Editing a nanobody against a Eubacterium phage protein

The target was a phage protein from Eubacterium.

Target sequence: MAEQKIHDINKVKVDGVEVSISKARLEDIETIEAMSDMQAGDALAIIPLFRKLFGDDYTRIKTELKGDNETLSIEKMSEWFGAVLEELGAKN

Starting nanobody sequence: QVQLQESGGGLVQAGGSLRLSCAGSGRTSSIFIMAWFRQAPGKEREFVSSILWLGGHTVYRDSVKGRFTIARDNAANAVYLQMNSLKPEDTAVYYCAAFILRGFRYYWGQGTQVTVSS

Predicted structure:
């Protein structure tokens, strides 16, 4: 019961990795700036986007996506993120 | 995976308007960003405008702000660029692009020519 923003929080689980994304994080200026940099052609701005959007969950998400593998590629993480966005879109 | 086809280009006098369309086919649920880029002869390709596929947040190159409007139609798998108050400097081939998170790359259309005469 530490979470008081239930109507503003979207929880999804993709490939066994759970994430919560709040409306406040989506609307944060630094999140928008990272999205804007990606939209302007800087694909690597997805990294600061992940950090800002996932906040304290970022390290856990990377660890869980990596699993037993030696590395976690940006392609795998981006594919997972795409599926998260599809799940979030379906809930709307 | 995603196929993009632009239309709506042509010749127009300065001060005029054109509306570009880009139709996407294939896996549109994997699109993260839809964008317009342009390239004039002898110049580098440059960003014009983009829209996030979910949520609809838009970004514009400074030189087109207030003159160009990007819009999406998710049901039609389409993105549009309304170009008003056109200037000769806007003359270029305009490319539709989609950034796909699966594969982490842009996919490009073939381009449509826009020519603005003075």
């Amino acid at each position: 019961m530490a979470e008081q923003k239930i109507h503003d929080i979207n929880k999804v689980k993709v490939d066994g990795v759970e994430v919560s994304i709040s409306k406040a994080r989506l609307e944060d200026i630094e999140t928008i700036e990272a999205m804007s940099d990606m939209q302007a052609g800087d694909a690597l701005a997805i990294i600061p986007l992940f950090r800002k959007l996932f906040g304290d969950d970022y390290t856990r998400i990377k660890t869980e996506l990596k699993g037993d593998n030696e590395t976690l590629s940006i392609e795998k993480m981006s594919e997972w993120f795409g599926a998260v966005l599809e799940e979030l879109g379906a809930k709307n | 995976q995603v196929q993009l086809q632009e239309s709506g280009g042509g010749l127009v006098q300065a001060g005029g308007s054109l509306r570009l369309s880009c139709a996407g086919s294939g896996r549109t649920s994997s699109i993260f960003i839809m964008a317009w880029f342009r390239q004039a002869p002898g110049k580098e390709r440059e960003f014009v405008s983009s829209i996030l596929w979910l949520g609809g947040h838009t970004v514009y190159r400074d030189s087109v702000k207030g003159r160009f409007t990007i819009a999406r139609d998710n049901a039609a798998n389409a993105v549009y660029l309304q170009m008003n108050s056109l200037k000769p400097e806007d003359t270029a081939v305009y490319y539709c692009a989609a950034f796909i998170l699966r594969g982490f790359r842009y996919y490009w259309g073939q381009g449509t020519q826009v020519t603005v005469s003075s």

All structures and binding outcomes described here were computed, and none has been checked by experiment.

The first candidate carried I33->F in the binder's CDR1, with residues numbered sequentially along each chain. The starting design could not be placed reliably on the target, so I33 had no assignable partners. Per the model, the edit probably boosted affinity. F33 lay against target M38 and Q39, suggesting that the broader ring supplied enough packing surface to settle the binder. This candidate became the template, the best design so far and the basis for further edits.

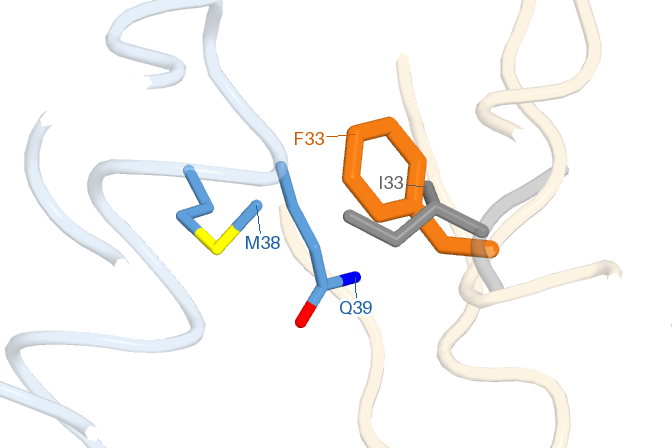
I33->F beside target M38 and Q39, with the old side chain gray, the new one orange and target residues blue. These views use one predicted model apiece and draw its polar contacts as dashes; the description keeps to bonds found in a majority of the models.

Next came S50->R + L52->F in CDR2. S50 had hydrogen-bonded to both the backbone and side chain of target Q39, while L52 rested on target M35 and Q39. Under these edits, predicted affinity moved sharply downward. No reliable pose remained. Either larger residue may have crowded Q39.

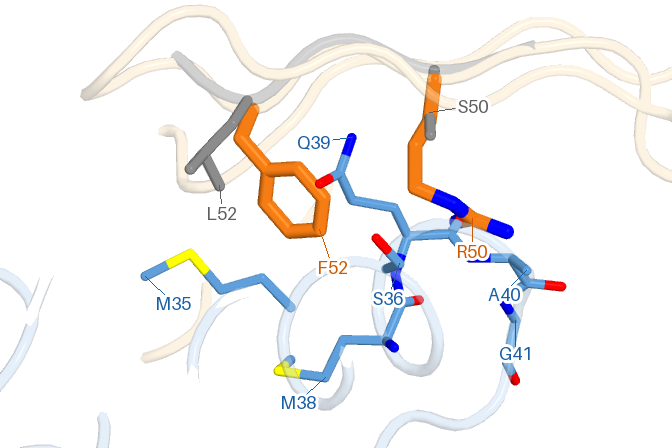
S50->R + L52->F laid onto the template's pose, near target M35 and Q39.

F32->D changed a CDR1 ring that sat among target M38, L49, F81 and L85. Carrying it, the binder formed a far weaker modelled interaction than the template and lost its defined placement. A small, charged aspartate was probably a poor fit for this hydrophobic patch, since burying a charge is costly.

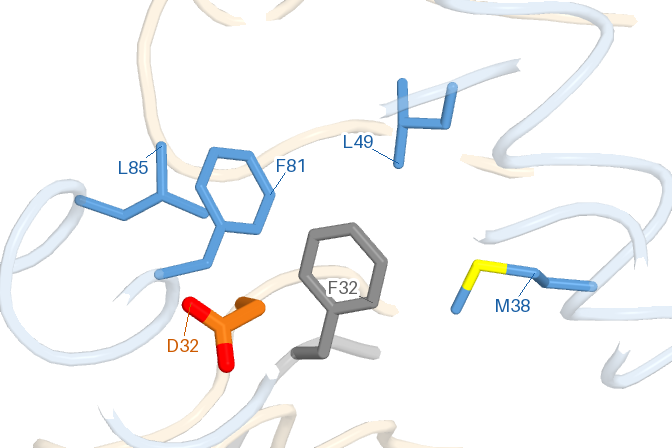
F32->D with target M38, L49, F81 and L85.

In CDR3, F104->L + Y106->F altered two aromatics. F104 had contacted target A43, I46, I74, E75 and S78, whereas Y106 only grazed target M38, Q39 and G41. In the prediction, this variant seemed to bind much less strongly than the template. It had no dependable pose, and the pair alone could not show which edit mattered.

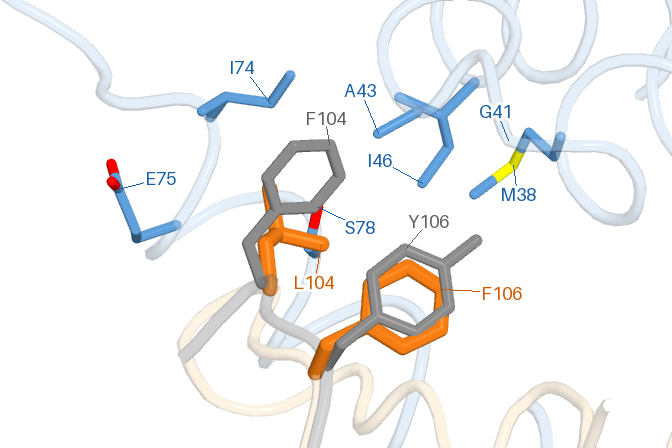
F104->L + Y106->F laid onto the template's pose, near target M38, G41, I46 and I74.

F33->N + H57->L replaced the ring on target M38 and Q39 along with a CDR2 histidine, which touched target I32 and hydrogen-bonded to target S36 and, through its backbone, Q39. The mutant was expected to bind far less avidly than the template. It could not be placed with confidence, perhaps through loss of ring packing, the S36 bond, or both.

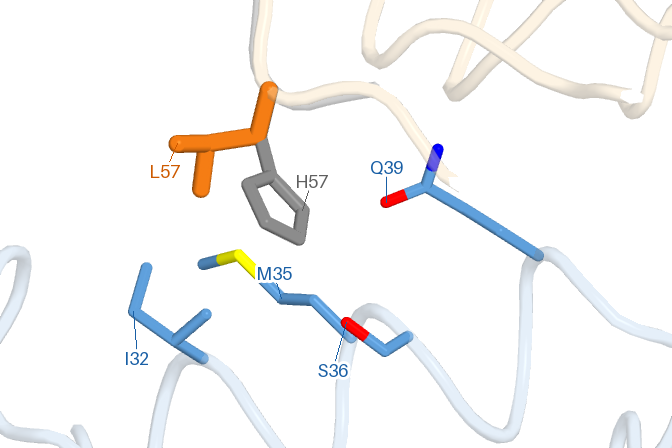
H57->L laid onto the template's pose, with target I32, M35, S36 and Q39.

F104->L was then tried alone, removing the ring from target A43, I46, I74, E75 and S78. The model indicated that it probably lowered affinity greatly, again leaving no reliable pose. This edit was therefore enough to account for the earlier CDR3 result. Leucine is hydrophobic too, but apparently lacked the reach or flat face needed here.

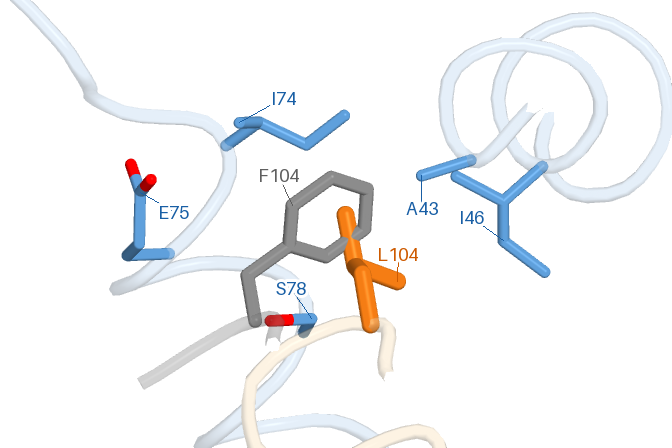
F104->L with target A43, I46, I74, E75 and S78.

L54->I reshaped a CDR2 side chain that brushed target L85 and G89. Predicted affinity hardly moved, and the template was kept. I54 just reached L85, so one marginal contact seemed to have replaced another.

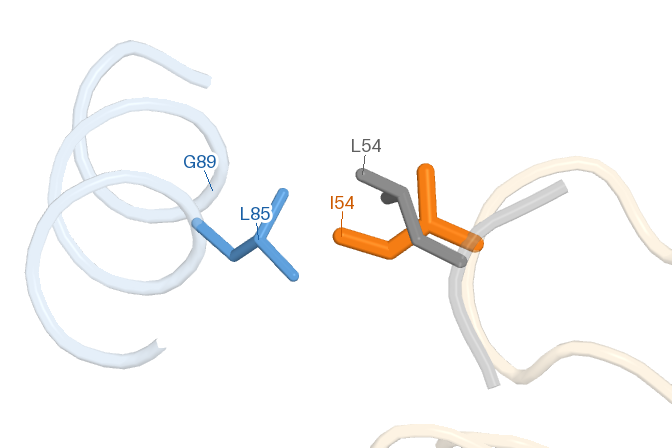
L54->I with target L85 and G89.

I51->W + L54->F changed that same leucine together with a CDR2 isoleucine that skimmed target Q39. With both edits, the binder formed a stronger computed interaction than the template. W51 still scarcely reached Q39, but F54 packed against target L85, while binder H57 lost contact with target I32. The fuller L85 contact was a plausible cause, although W51 could have helped indirectly. Both edits entered the template.

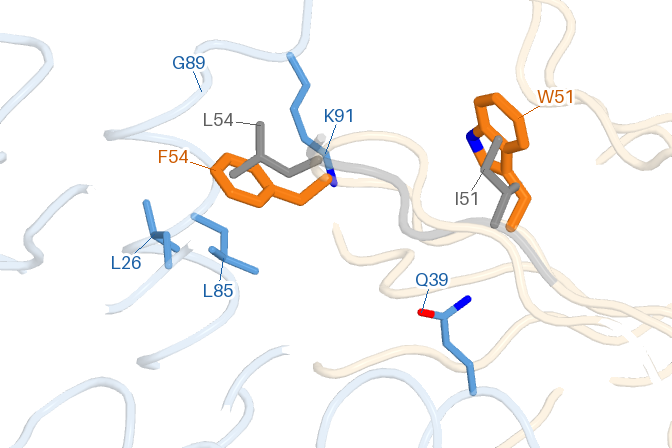
I51->W + L54->F near target L26, Q39, L85 and G89.

Y106->S shortened a CDR3 residue in only glancing contact with target M38 and G41. The variant appeared in the model to bind far less strongly than the template, with no settled pose. Such light contacts did not explain the drop; the ring may have supported the loop's own shape.

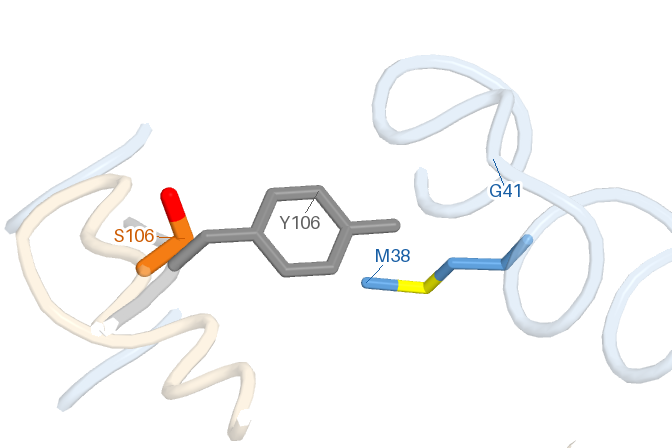
Y106->S laid onto the template's pose, with target M38 and G41.

G55->L + H57->I changed a CDR2 glycine with no steady partner and the histidine bonded to target S36 and Q39. This mutant was predicted to bind less avidly than the template. The pose shifted, putting both new residues on target L26 and I57 also on target E27. Binder Y106 gained hydrogen bonds to the backbone of target M38 and Q39, but binder S50 lost its bond to the Q39 backbone, and binder F47 and L52 came off target A40 and Q39, respectively. The new contacts apparently did not repay those lost.

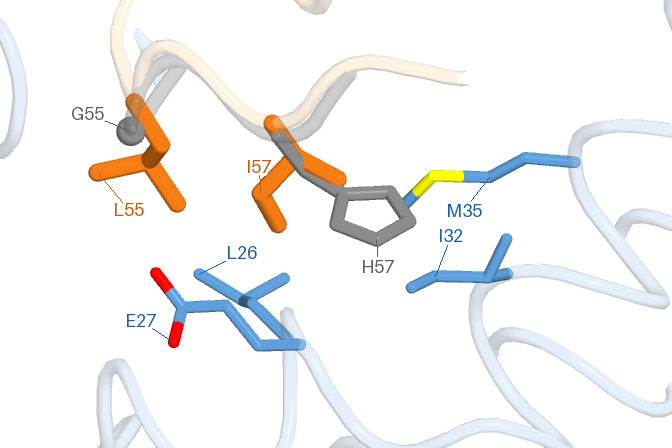
G55->L + H57->I near target L26, E27 and I32, with the template laid onto the new pose.

G55->L by itself put a side chain on that unengaged glycine. Per the model, it probably left affinity about the same, and it was not kept. L55 grazed target L26, and binder H57 regained target I32. The preceding loss thus seemed to require H57->I.

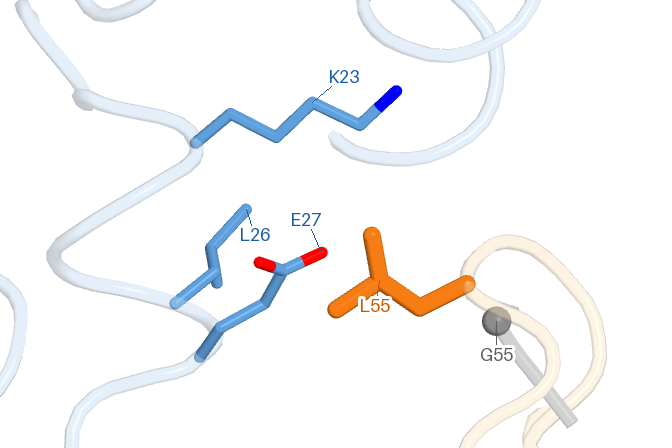
G55->L with target K23, L26 and E27.

S30->G + L52->A trimmed a CDR1 serine that lightly touched target E86 and the leucine resting on target Q39. Under this pair, computed affinity moved upward. The G30 backbone hydrogen-bonded to E86, A52 only brushed target M35 and Q39, and binder F32 gained packing on M35. Glycine's flexibility or the room left by alanine may have let CDR1 seat better. Both edits joined the template.

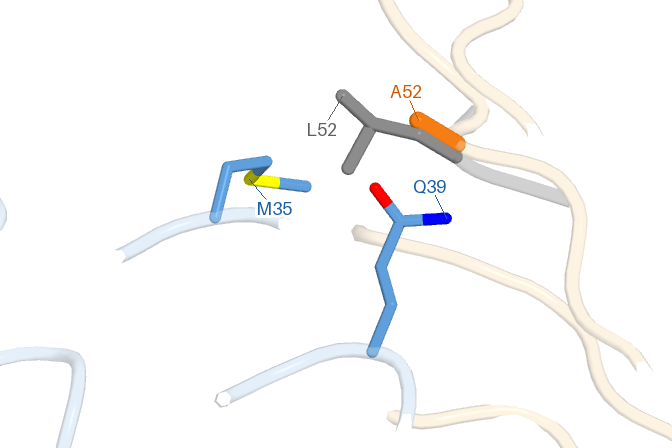
L52->A with target M35 and Q39.

S50->N + A52->E replaced the serine bonded to target Q39 and the alanine near target M35 and Q39. The resulting interaction was modelled as far weaker than the template's, and no trustworthy pose emerged. As with the earlier pair at these positions, enlarging both may have disrupted the bonds to Q39.

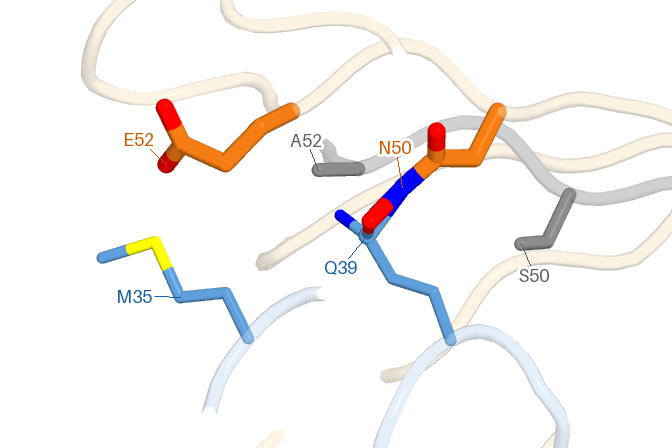
S50->N + A52->E with target M35 and Q39.

R102->K exchanged a CDR3 arginine that lay against target E79 and formed a salt bridge with it. The variant was predicted to bind about as strongly as the template, which stayed unchanged. Lysine kept both interactions, suggesting that either positive side chain could serve.

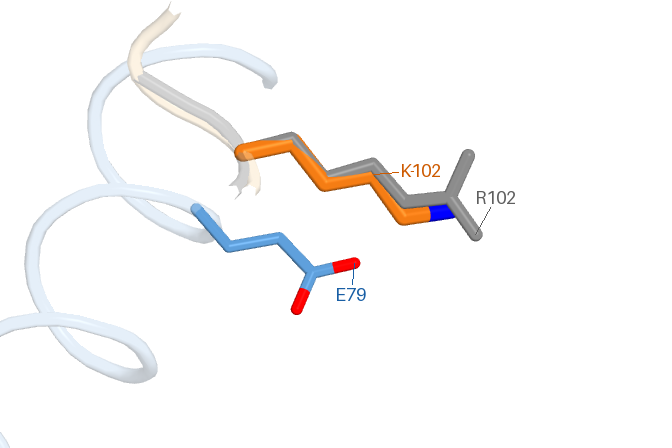
R102->K with target E79.

L101->I moved the branch point of a CDR3 side chain seated on target S78, F81 and G82. The mutant was expected to bind much less avidly than the template. I101 touched target I46 and F81, and binder R102 gained contact with target G82 and a salt bridge to target E86. Meanwhile binder G30 lost its E86 bond and binder F104 left target E75. Branching nearer the backbone probably disturbed the loop's fit, and an extra salt bridge did not compensate.

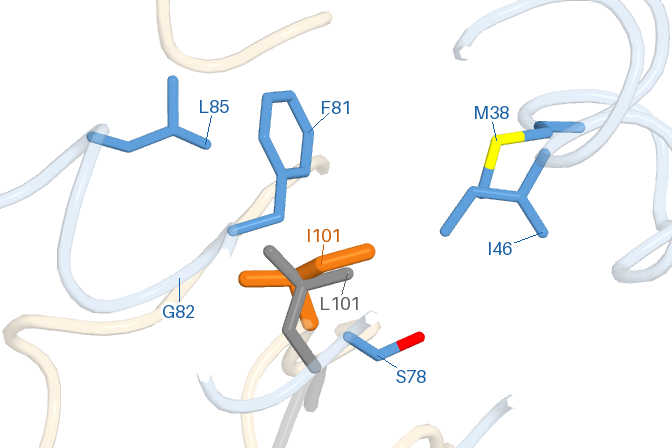
L101->I near target I46, S78, F81 and G82.

F99->Y added a hydroxyl to a CDR3 ring lying on target M38 and A43. According to the model, this probably cut affinity severely. No reliable placement was found, perhaps because the hydroxyl had neither room nor a polar partner.

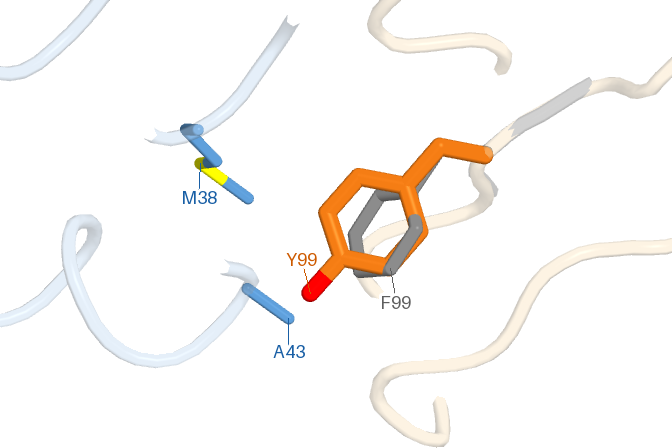
F99->Y laid onto the template's pose, with target M38 and A43.

F54->I removed the CDR2 ring from target L85. Predicted affinity moved downward. I54 only skimmed L85, and although binder A52 gained packing on target Q39, binder G30 lost its bond to target E86 and binder F104 its contact with target E75. Given that leucine and isoleucine had behaved alike here, the ring's longer reach seemed useful.

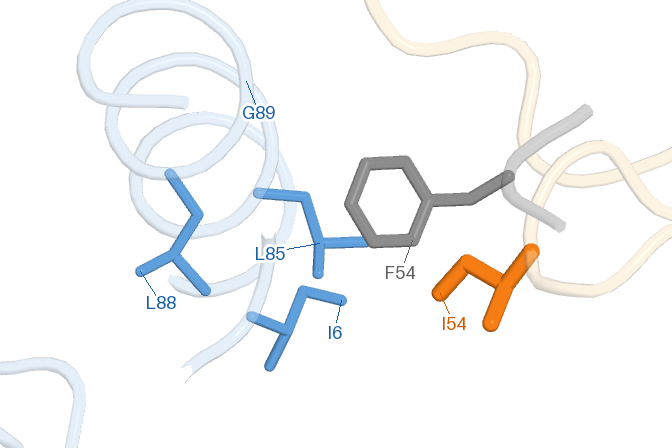
F54->I with target I6, L85, L88 and G89.

R102->Y + F104->T changed the CDR3 arginine salt-bridged to target E79 and the ring resting on target A43, I46, I74 and E75. Carrying both, the binder formed a far weaker predicted interaction than the template. Its position on the target became uncertain. Tyrosine has no positive charge to offer E79, and threonine is smaller even than the leucine already tried at position 104, so either edit could have contributed.

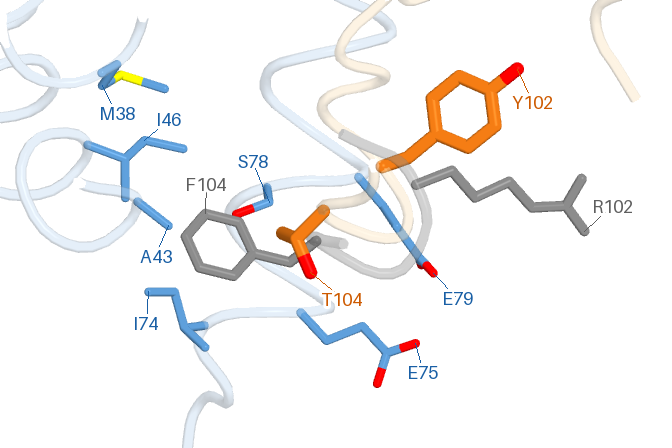
R102->Y + F104->T near target A43, I46, I74, E75 and E79.

A52->L + H57->K restored leucine where alanine had brushed target M35 and Q39, and replaced the histidine bonded to target S36 and Q39. In the model, this variant seemed to bind far less strongly than the template. L52 lay on Q39, K57 met target I32 without the histidine's hydrogen bonds, and binder F32 lost target M35. Either the missing bonds or the added bulk could have been responsible.

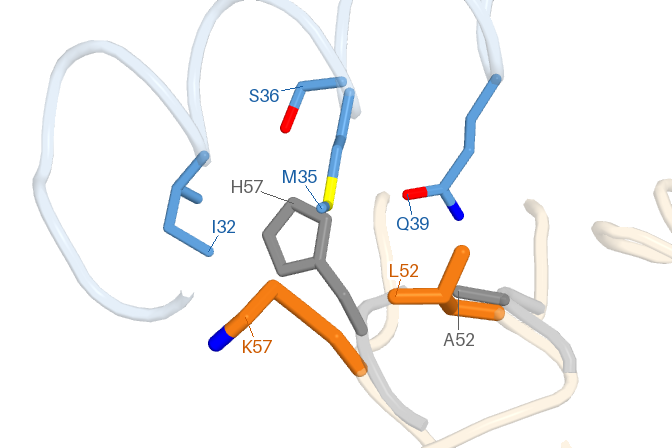
A52->L + H57->K with target I32, M35, S36 and Q39.

The best design carried S30->G + I33->F + I51->W + L52->A + L54->F. It was predicted to bind far better than the start, with moderate confidence in its interface.

Final sequence: QVQLQESGGGLVQAGGSLRLSCAGSGRTSGIFFMAWFRQAPGKEREFVSSWAWFGGHTVYRDSVKGRFTIARDNAANAVYLQMNSLKPEDTAVYYCAAFILRGFRYYWGQGTQVTVSS

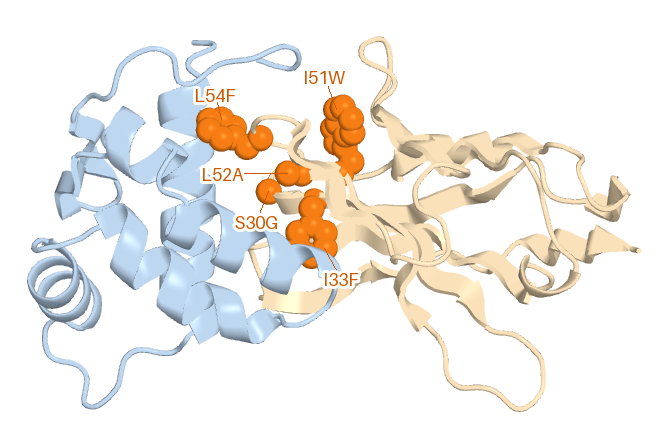
The final complex, with the target pale blue, the binder pale orange and side chains that differ from the start as orange spheres.

The predictions favored a binder that covered the target's helices with phenylalanines: F32 in the patch formed by target M35, M38, L49, F81 and L85, F33 and F99 around target M38, F54 on target L85, and F104 against target A43, I46 and I74. They also favored leucine at binder position 101, beside target F81. The preferred polar contacts were a small S50 bonded to target Q39, H57 bonded to target S36 and Q39, and arginine or lysine at 102 facing target E79. Small residues at binder positions 30 and 52 were favored as a pair, while the separate value of W51 remained unknown.

The predictions argued against placing aspartate in the hydrophobic patch, enlarging binder positions 50 and 52 together, or shortening the lightly engaged Y106 to serine. Every candidate lacking H57 also fared worse, though each carried a second edit. In CDR3, exact shape seemed to matter, since even the conservative F99->Y, L101->I and F104->L each brought a large drop in predicted affinity.